User: How does a small helical binder grip a surface where exposed aromatic rings lie among charged side chains? The target is a VapC family toxin of a type II toxin-antitoxin system, from a Candidatus Pacearchaeota archaeon.

Target: MEKVVRKICLDTDVLINMARDDSRTKEAIEAFDADFYTTTVNVFELWQGHRNGEETMELLEPLIKVGFDEKSAFTAGDIQRNLFNKGDVLDFRDLFIGAVCIRHDLELLTFNLKHFGRLKRFGLKLVRT

Starting binder: MTEKERRRELLQEMIALMLVVFEKYGPPSEEDRKSIEDMLERLKTEDVDDIGREFLEFLRRFS

In silico complex, binder last:
């Protein structure tokens, strides 16, 4: 039996729901046998929102943080160019988060499946609930 | 380094990377390039919370 450790990145909307002490969200997440990540874009979004500051910081503490760097930015730019050439538009926020997940082979857990679904063909893996 | 100083550094890095993307791929508009350039300059003296809010609104404007 081969053990595979999943790498799951938590989007900001998921983290906000956990911070609101939503036991259904926390239980669903804890049921995954995975290492949990988030991106520095998500960290900044949470810092900027500052909802229940200490609670937010406590939720972020156990997560592995992945930085948005130049390579991820260029990945996002290449995707944006491809989408634009096909008449699609996706905001930079989703592009940046998606690009980090693609480059680091992270599955993304998000409630915004409609927006991120367009990144699946570029290698983004989405967690199915 | 304080938490606010860390937030300012992270925001500065993200804004700078956006401008690198604009340089390589072109901005959505020249007004957008100017706005982002202005944010980077304003970040030197303005509250990180104000500039951060403006930048995040820019990042999400197509959602």
């Amino acid at each position: 039996m081969e053990k595979v450790v999943r790498k799951i990145c938590l989007d900001t909307d998921v983290l906000i729901n956990m911070a609101r002490d939503d036991s259904r969200t926390k239980e669903a997440i804890e049921a995954f046998d995975a290492d949990f990540y988030t991106t520095t874009v998500n960290v900044f979004e949470l810092w900027q929102g500052h909802r229940n500051g200490e609670e937010t910081m406590e939720l972020l503490e156990p997560l592995i943080k992945v930085g948005f760097d130049e390579k991820s930015a260029f990945t996002a730019g290449d995707i944006q160019r491809n989408l634009f050439n096909k008449g699609d538009v996706l905001d930079f926020r989703d592009l940046f988060i998606g690009a980090v997940c693609i480059r680091h082979d992270l599955e993304l857990l998000t409630f915004n499946l409609k927006h991120f679904g367009r990144l699946k063909r570029f290698g983004l893996k989405l967690v199915r609930t | 380094m304080t938490e606010k100083e860390r937030r300012r550094e992270l925001l500065q890095e993200m804004i700078a990377l956006m401008l690198v993307v604009f340089e390589k791929y072109g901005p959505p508009s020249e007004e957008d390039r100017k706005s982002i350039e202005d944010m980077l300059e304003r970040l030197k003296t303005e509250d990180v919370d104000d500039i951060g809010r403006e930048f995040l609104e820019f990042l999400r404007r197509f959602s």

Expert: It must cover the rings without burying unpaired charges. All structures here are predicted, and each change in binding reflects a model's assessment of the interface, not a measurement.

User: Each variant builds on the incumbent, the best design so far. What does L11F+M14Q+L56V do?

Expert: Computed binding goes down sharply, with no reliable pose. All three original side chains touch target F44, with M14 also on V41 and L56 on E45 and Q48. Changing their shapes and adding polarity probably spoils that hydrophobic cluster.

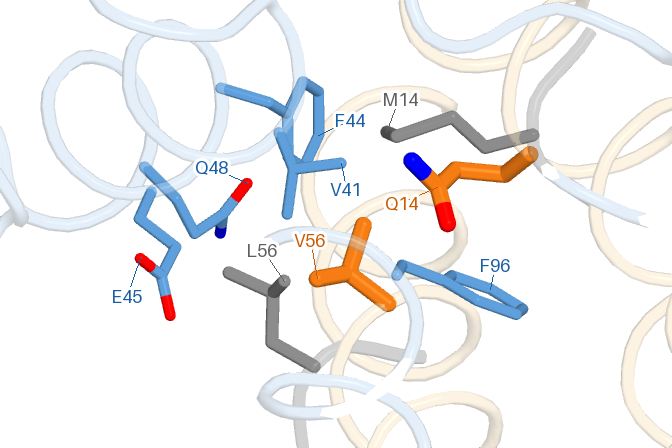
M14Q and L56V overlaid on the earlier pose near target V41, F44 and E45, with old side chains gray, new ones orange and target residues blue. Each close-up shows one of several predicted models, with close polar atoms joined by dashes; the discussion ignores those that don't recur across predictions.

User: And Y25E+G52V?

Expert: Computed binding drops steeply, and the binder cannot be placed confidently. Y25 lies along target F74, G77 and R81 and hydrogen-bonds to D78, which glutamate might repel. Valine also adds bulk where G52 grazes target F44.

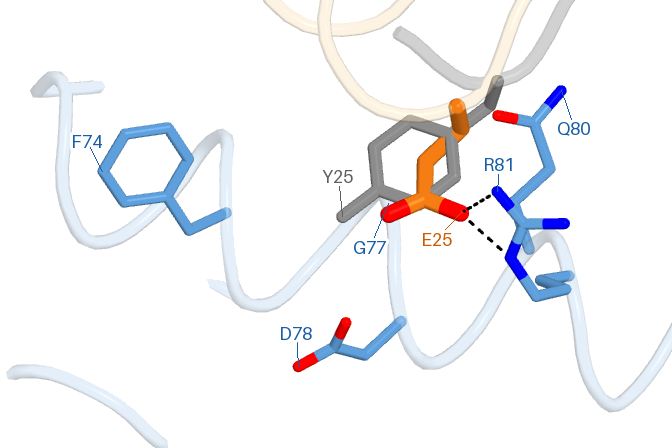
Y25E beside target F74, D78 and R81.

User: What about M18A+F22Y+S63H?

Expert: Computed binding goes far down, leaving the pose uncertain. Alanine plausibly cannot fill M18's place on target F92 and F96. However, F22 also brushes F92, and S63 hydrogen-bonds to target D91, so the cause may be shared.

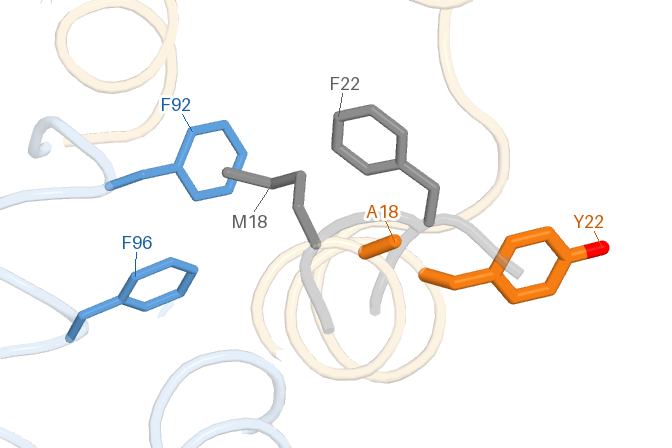
F22Y and M18A overlaid on the earlier pose by target F92 and F96.

User: M18K+R53Q?

Expert: There is a large fall in computed binding, and no dependable pose. Binder R53 hardly meets target Q48, so the likelier cause is lysine's charge against target F92 and F96.

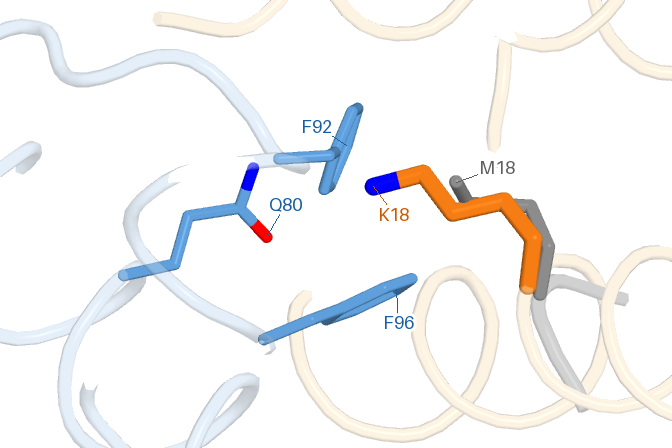
M18K overlaid on the earlier pose near target Q80, F92 and F96.

User: L17N+V48P?

Expert: Computed binding goes up, making this the incumbent. L17 rests on target F68, D69 and E70, whereas asparagine hydrogen-bonds to the F68 backbone, which may suit this polar edge. Binder position 48 stays marginal, but proline could adjust helix 3, where F55 and L59 now reach target F44.

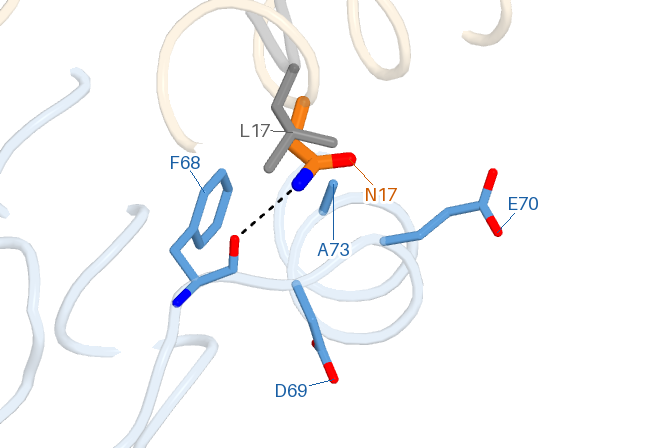
L17N beside target F68, D69 and E70.

User: V20L+P27L?

Expert: Computed binding goes down heavily. Binder position 20 trades target F74 for E70, a poorer partner for a hydrocarbon. Loop position 27 has no stable contact in either form.

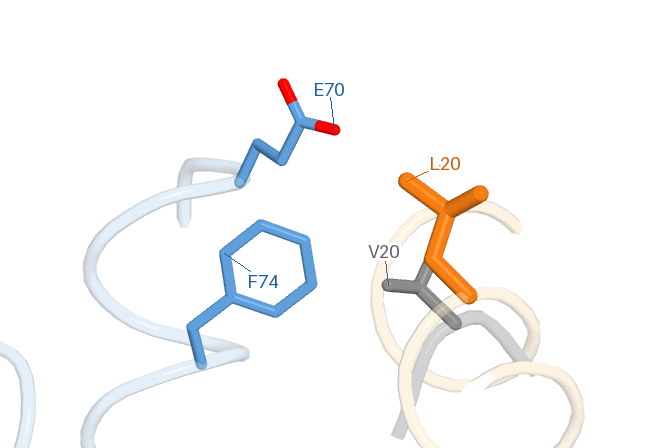
V20L near target E70 and F74.

User: V20L+I36L?

Expert: Again computed binding falls a long way. L20 keeps target F74 but also meets E70, while binder position 36 stays off the interface. The shared mutation suggests that leucine fits poorly at 20.

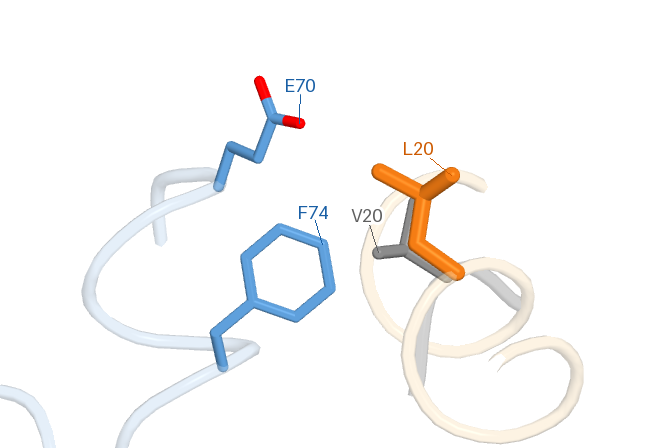
V20L with target E70 and F74.

User: V20N+L59R?

Expert: Computed binding plunges, and no convincing pose emerges. V20 covers target F74, while L59 sits against F44, F92, R93 and F96. Arginine there would probably bury a charge beside another positive one.

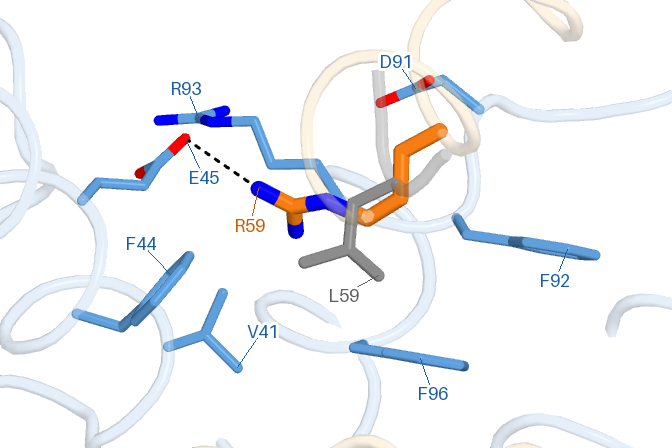
L59R among target F44, F92, R93 and F96.

User: E23S+F62I?

Expert: Computed binding goes up, and both mutations join the incumbent. The pose shifts as binder position 62 moves from target V89 and D91 to F92, a good hydrophobic partner for isoleucine. Binder R7 gains target V43 and F44. Position 23 makes no lasting contact, though an indirect contribution is possible.

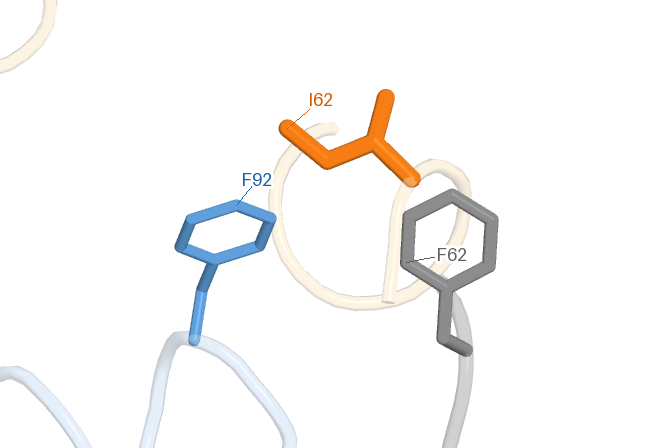
F62I by target F92, with the old binder overlaid on the new pose.

User: M18I+I62Y?

Expert: Computed binding goes down by a wide margin. I18 keeps target F96 but loses F92, perhaps lacking methionine's reach. Y62 adds target V89, yet the pose shifts and binder E13 leaves target F68 and D69.

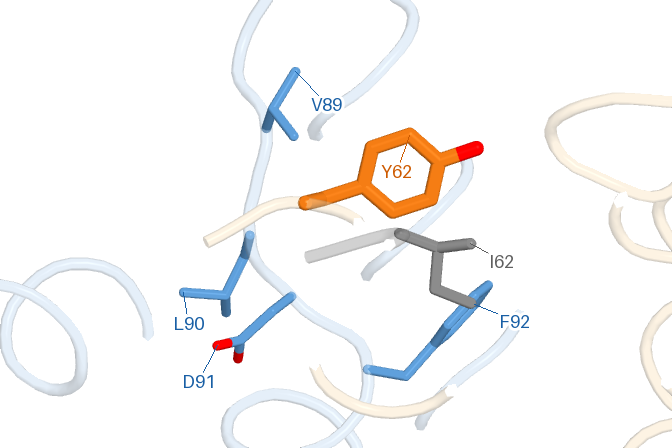
I62Y near target V89 and F92, with the old binder overlaid on the new pose.

User: L11Y+M14L+V21Y?

Expert: Computed binding goes down. Y11 adds a hydrogen bond to target Q48, and Y21 exchanges target F68 for A76, G77 and F92. L14, however, gives up methionine's contacts with target T40, F68 and F96, which may outweigh those additions.

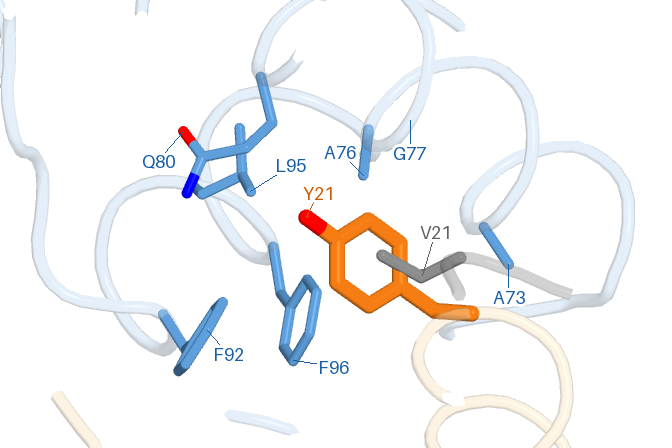
V21Y among target A73, A76, G77 and F92.

User: E13D+E57Q+I62M?

Expert: Computed binding declines. The shorter D13 loses target F68 and D69, and Q57 loses a faint touch on target Q48. In a shifted pose, M62 leaves target F92 for V89, L90 and D91. Either of the main losses could matter.

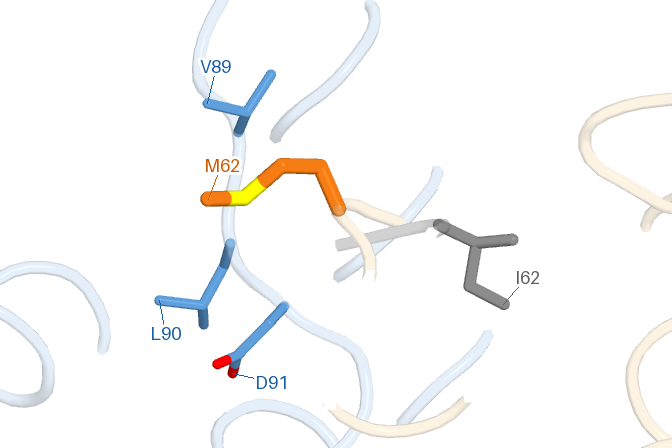
I62M by target V89, L90 and D91, with the old binder overlaid on the new pose.

User: L10H+D49W?

Expert: Computed binding goes down greatly, with no trustworthy pose. L10 rests on target T40, and D49 hydrogen-bonds to target W47. Histidine makes the first contact more polar, and tryptophan cannot accept a hydrogen bond as aspartate does.

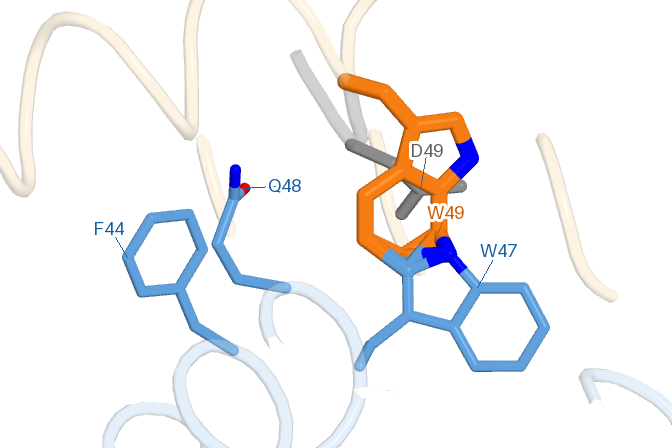
D49W near target F44, W47 and Q48.

User: R7I+K24E?

Expert: The drop in computed binding is large. I7 retains target F44 and W47 but loses V43. E24 forfeits lysine's salt bridge to target D78 and its packing on F74 and G77, only skimming R81. Lost reach and reversed charge may both contribute.

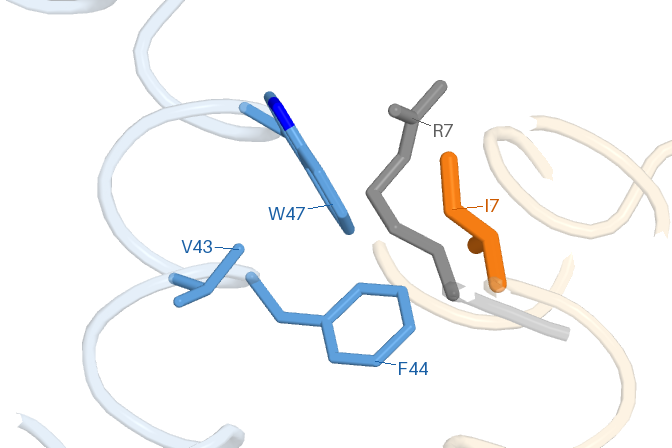
R7I beside target V43, F44 and W47.

User: E13L+D49Q?

Expert: Computed binding sinks steeply, and the pose becomes unreliable. Leucine replaces E13 at the polar edge by target F68 and D69, while glutamine may disturb D49's hydrogen bond to target W47. Their effects cannot be separated.

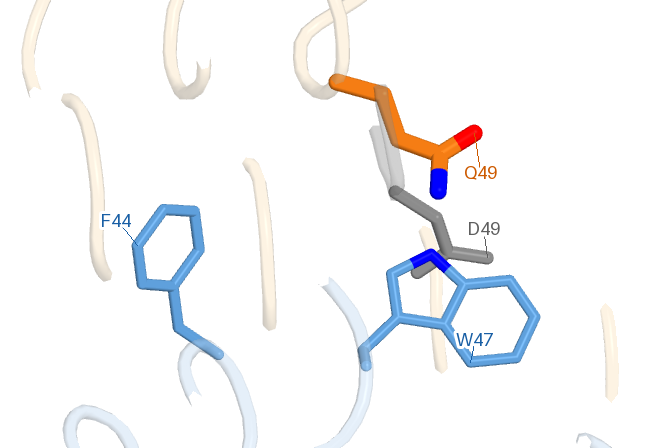
D49Q near target F44 and W47.

User: L10M+P27L+P28L?

Expert: Computed binding goes up, so this becomes the incumbent. M10 keeps target T40 and extends to K65. L27 now lies on target G77, Q80 and R81, although L28 stays clear. Removing both prolines may let the loop settle, and binder F22 gains target A76 and G77. P27L makes no such contact alongside V20L, so context seems to matter.

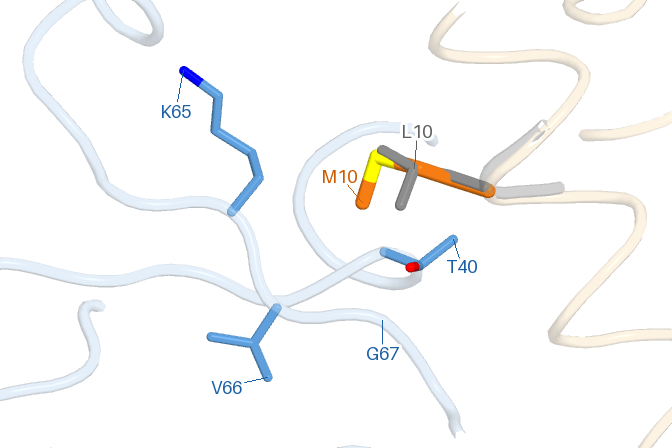
L10M near target T40 and K65.

User: L11Q+F22H?

Expert: Computed binding goes down substantially. Q11 still touches target F44, but H22 loses phenylalanine's hold on target A76, G77, F92 and F96. That hollow apparently prefers a nonpolar ring.

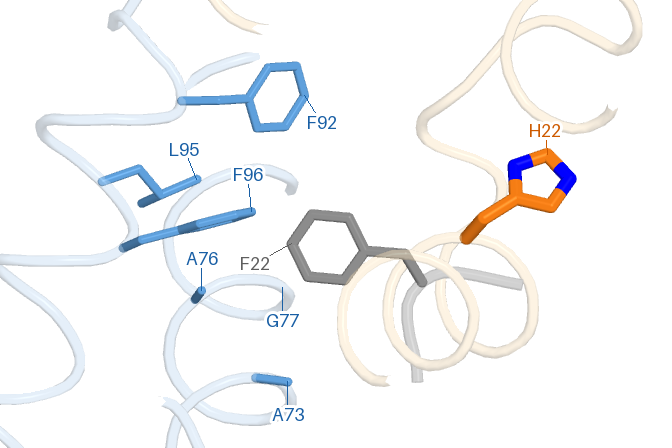
F22H by target A76, G77, F92 and F96.

User: R7N+K24H?

Expert: Computed binding falls sharply. N7 keeps target F44 but loses V43 and W47. Binder position 24 now has no stable contact before or after, so the loss of arginine's long side chain is the likelier cause.

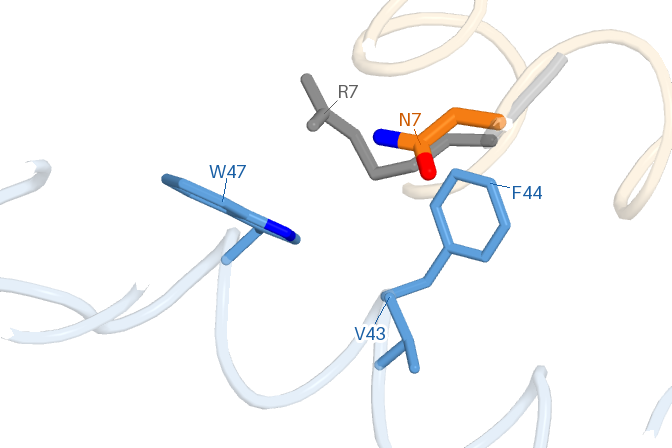
R7N beside target V43, F44 and W47.

User: M14Y+Y25H?

Expert: Computed binding goes down. Y14 keeps methionine's partners, target T40, V41, F68 and F96. H25 retains target G77 and has a backbone hydrogen bond with R81, but loses F74 and the bond to D78, which probably costs more.

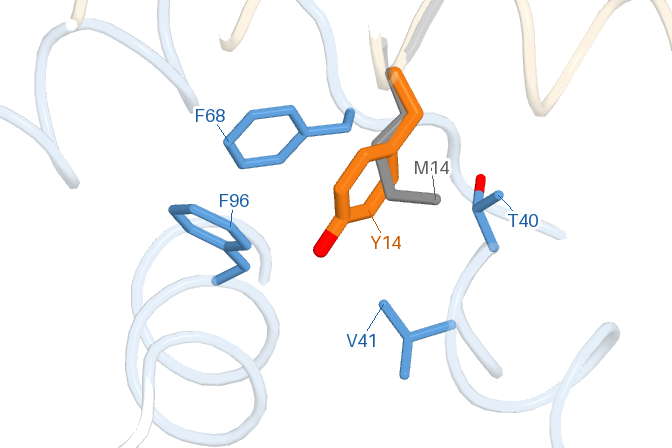
M14Y among target T40, V41, F68 and F96.

User: Which design comes out best?

Expert: The one carrying L10M+L17N+E23S+P27L+P28L+V48P+F62I, whose computed binding is far above the start, with a confidently predicted interface.

Final binder: MTEKERRREMLQEMIANMLVVFSKYGLLSEEDRKSIEDMLERLKTEDPDDIGREFLEFLRRIS

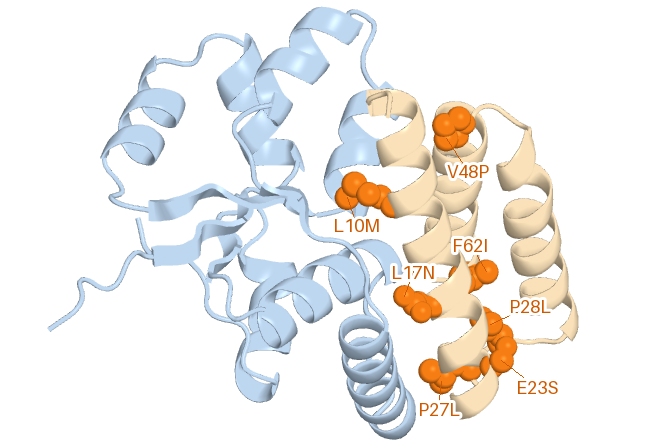
The final complex, with the target pale blue, the binder pale orange and side chains that differ from the start as orange spheres.

User: What does this target want from a binder?

Expert: The predictions favor nonpolar cover for its aromatic rings, though each position is tested only alongside others. Binder L11 and L56 cover target F44, and M14 spans target T40, V41, F68 and F96. Binder M18, F22, F55, L59 and I62 gather around target F92 and F96.

At the edges, they favor long side chains at binder R7 and M10, leucine at 27, and hydrogen bonds from N17 to the target F68 backbone and from Y25 to target D78.

They disfavor charged or polar replacements in the hydrophobic center, shorter side chains at binder 7 and 18, leucine at 20, and glutamate near target D78.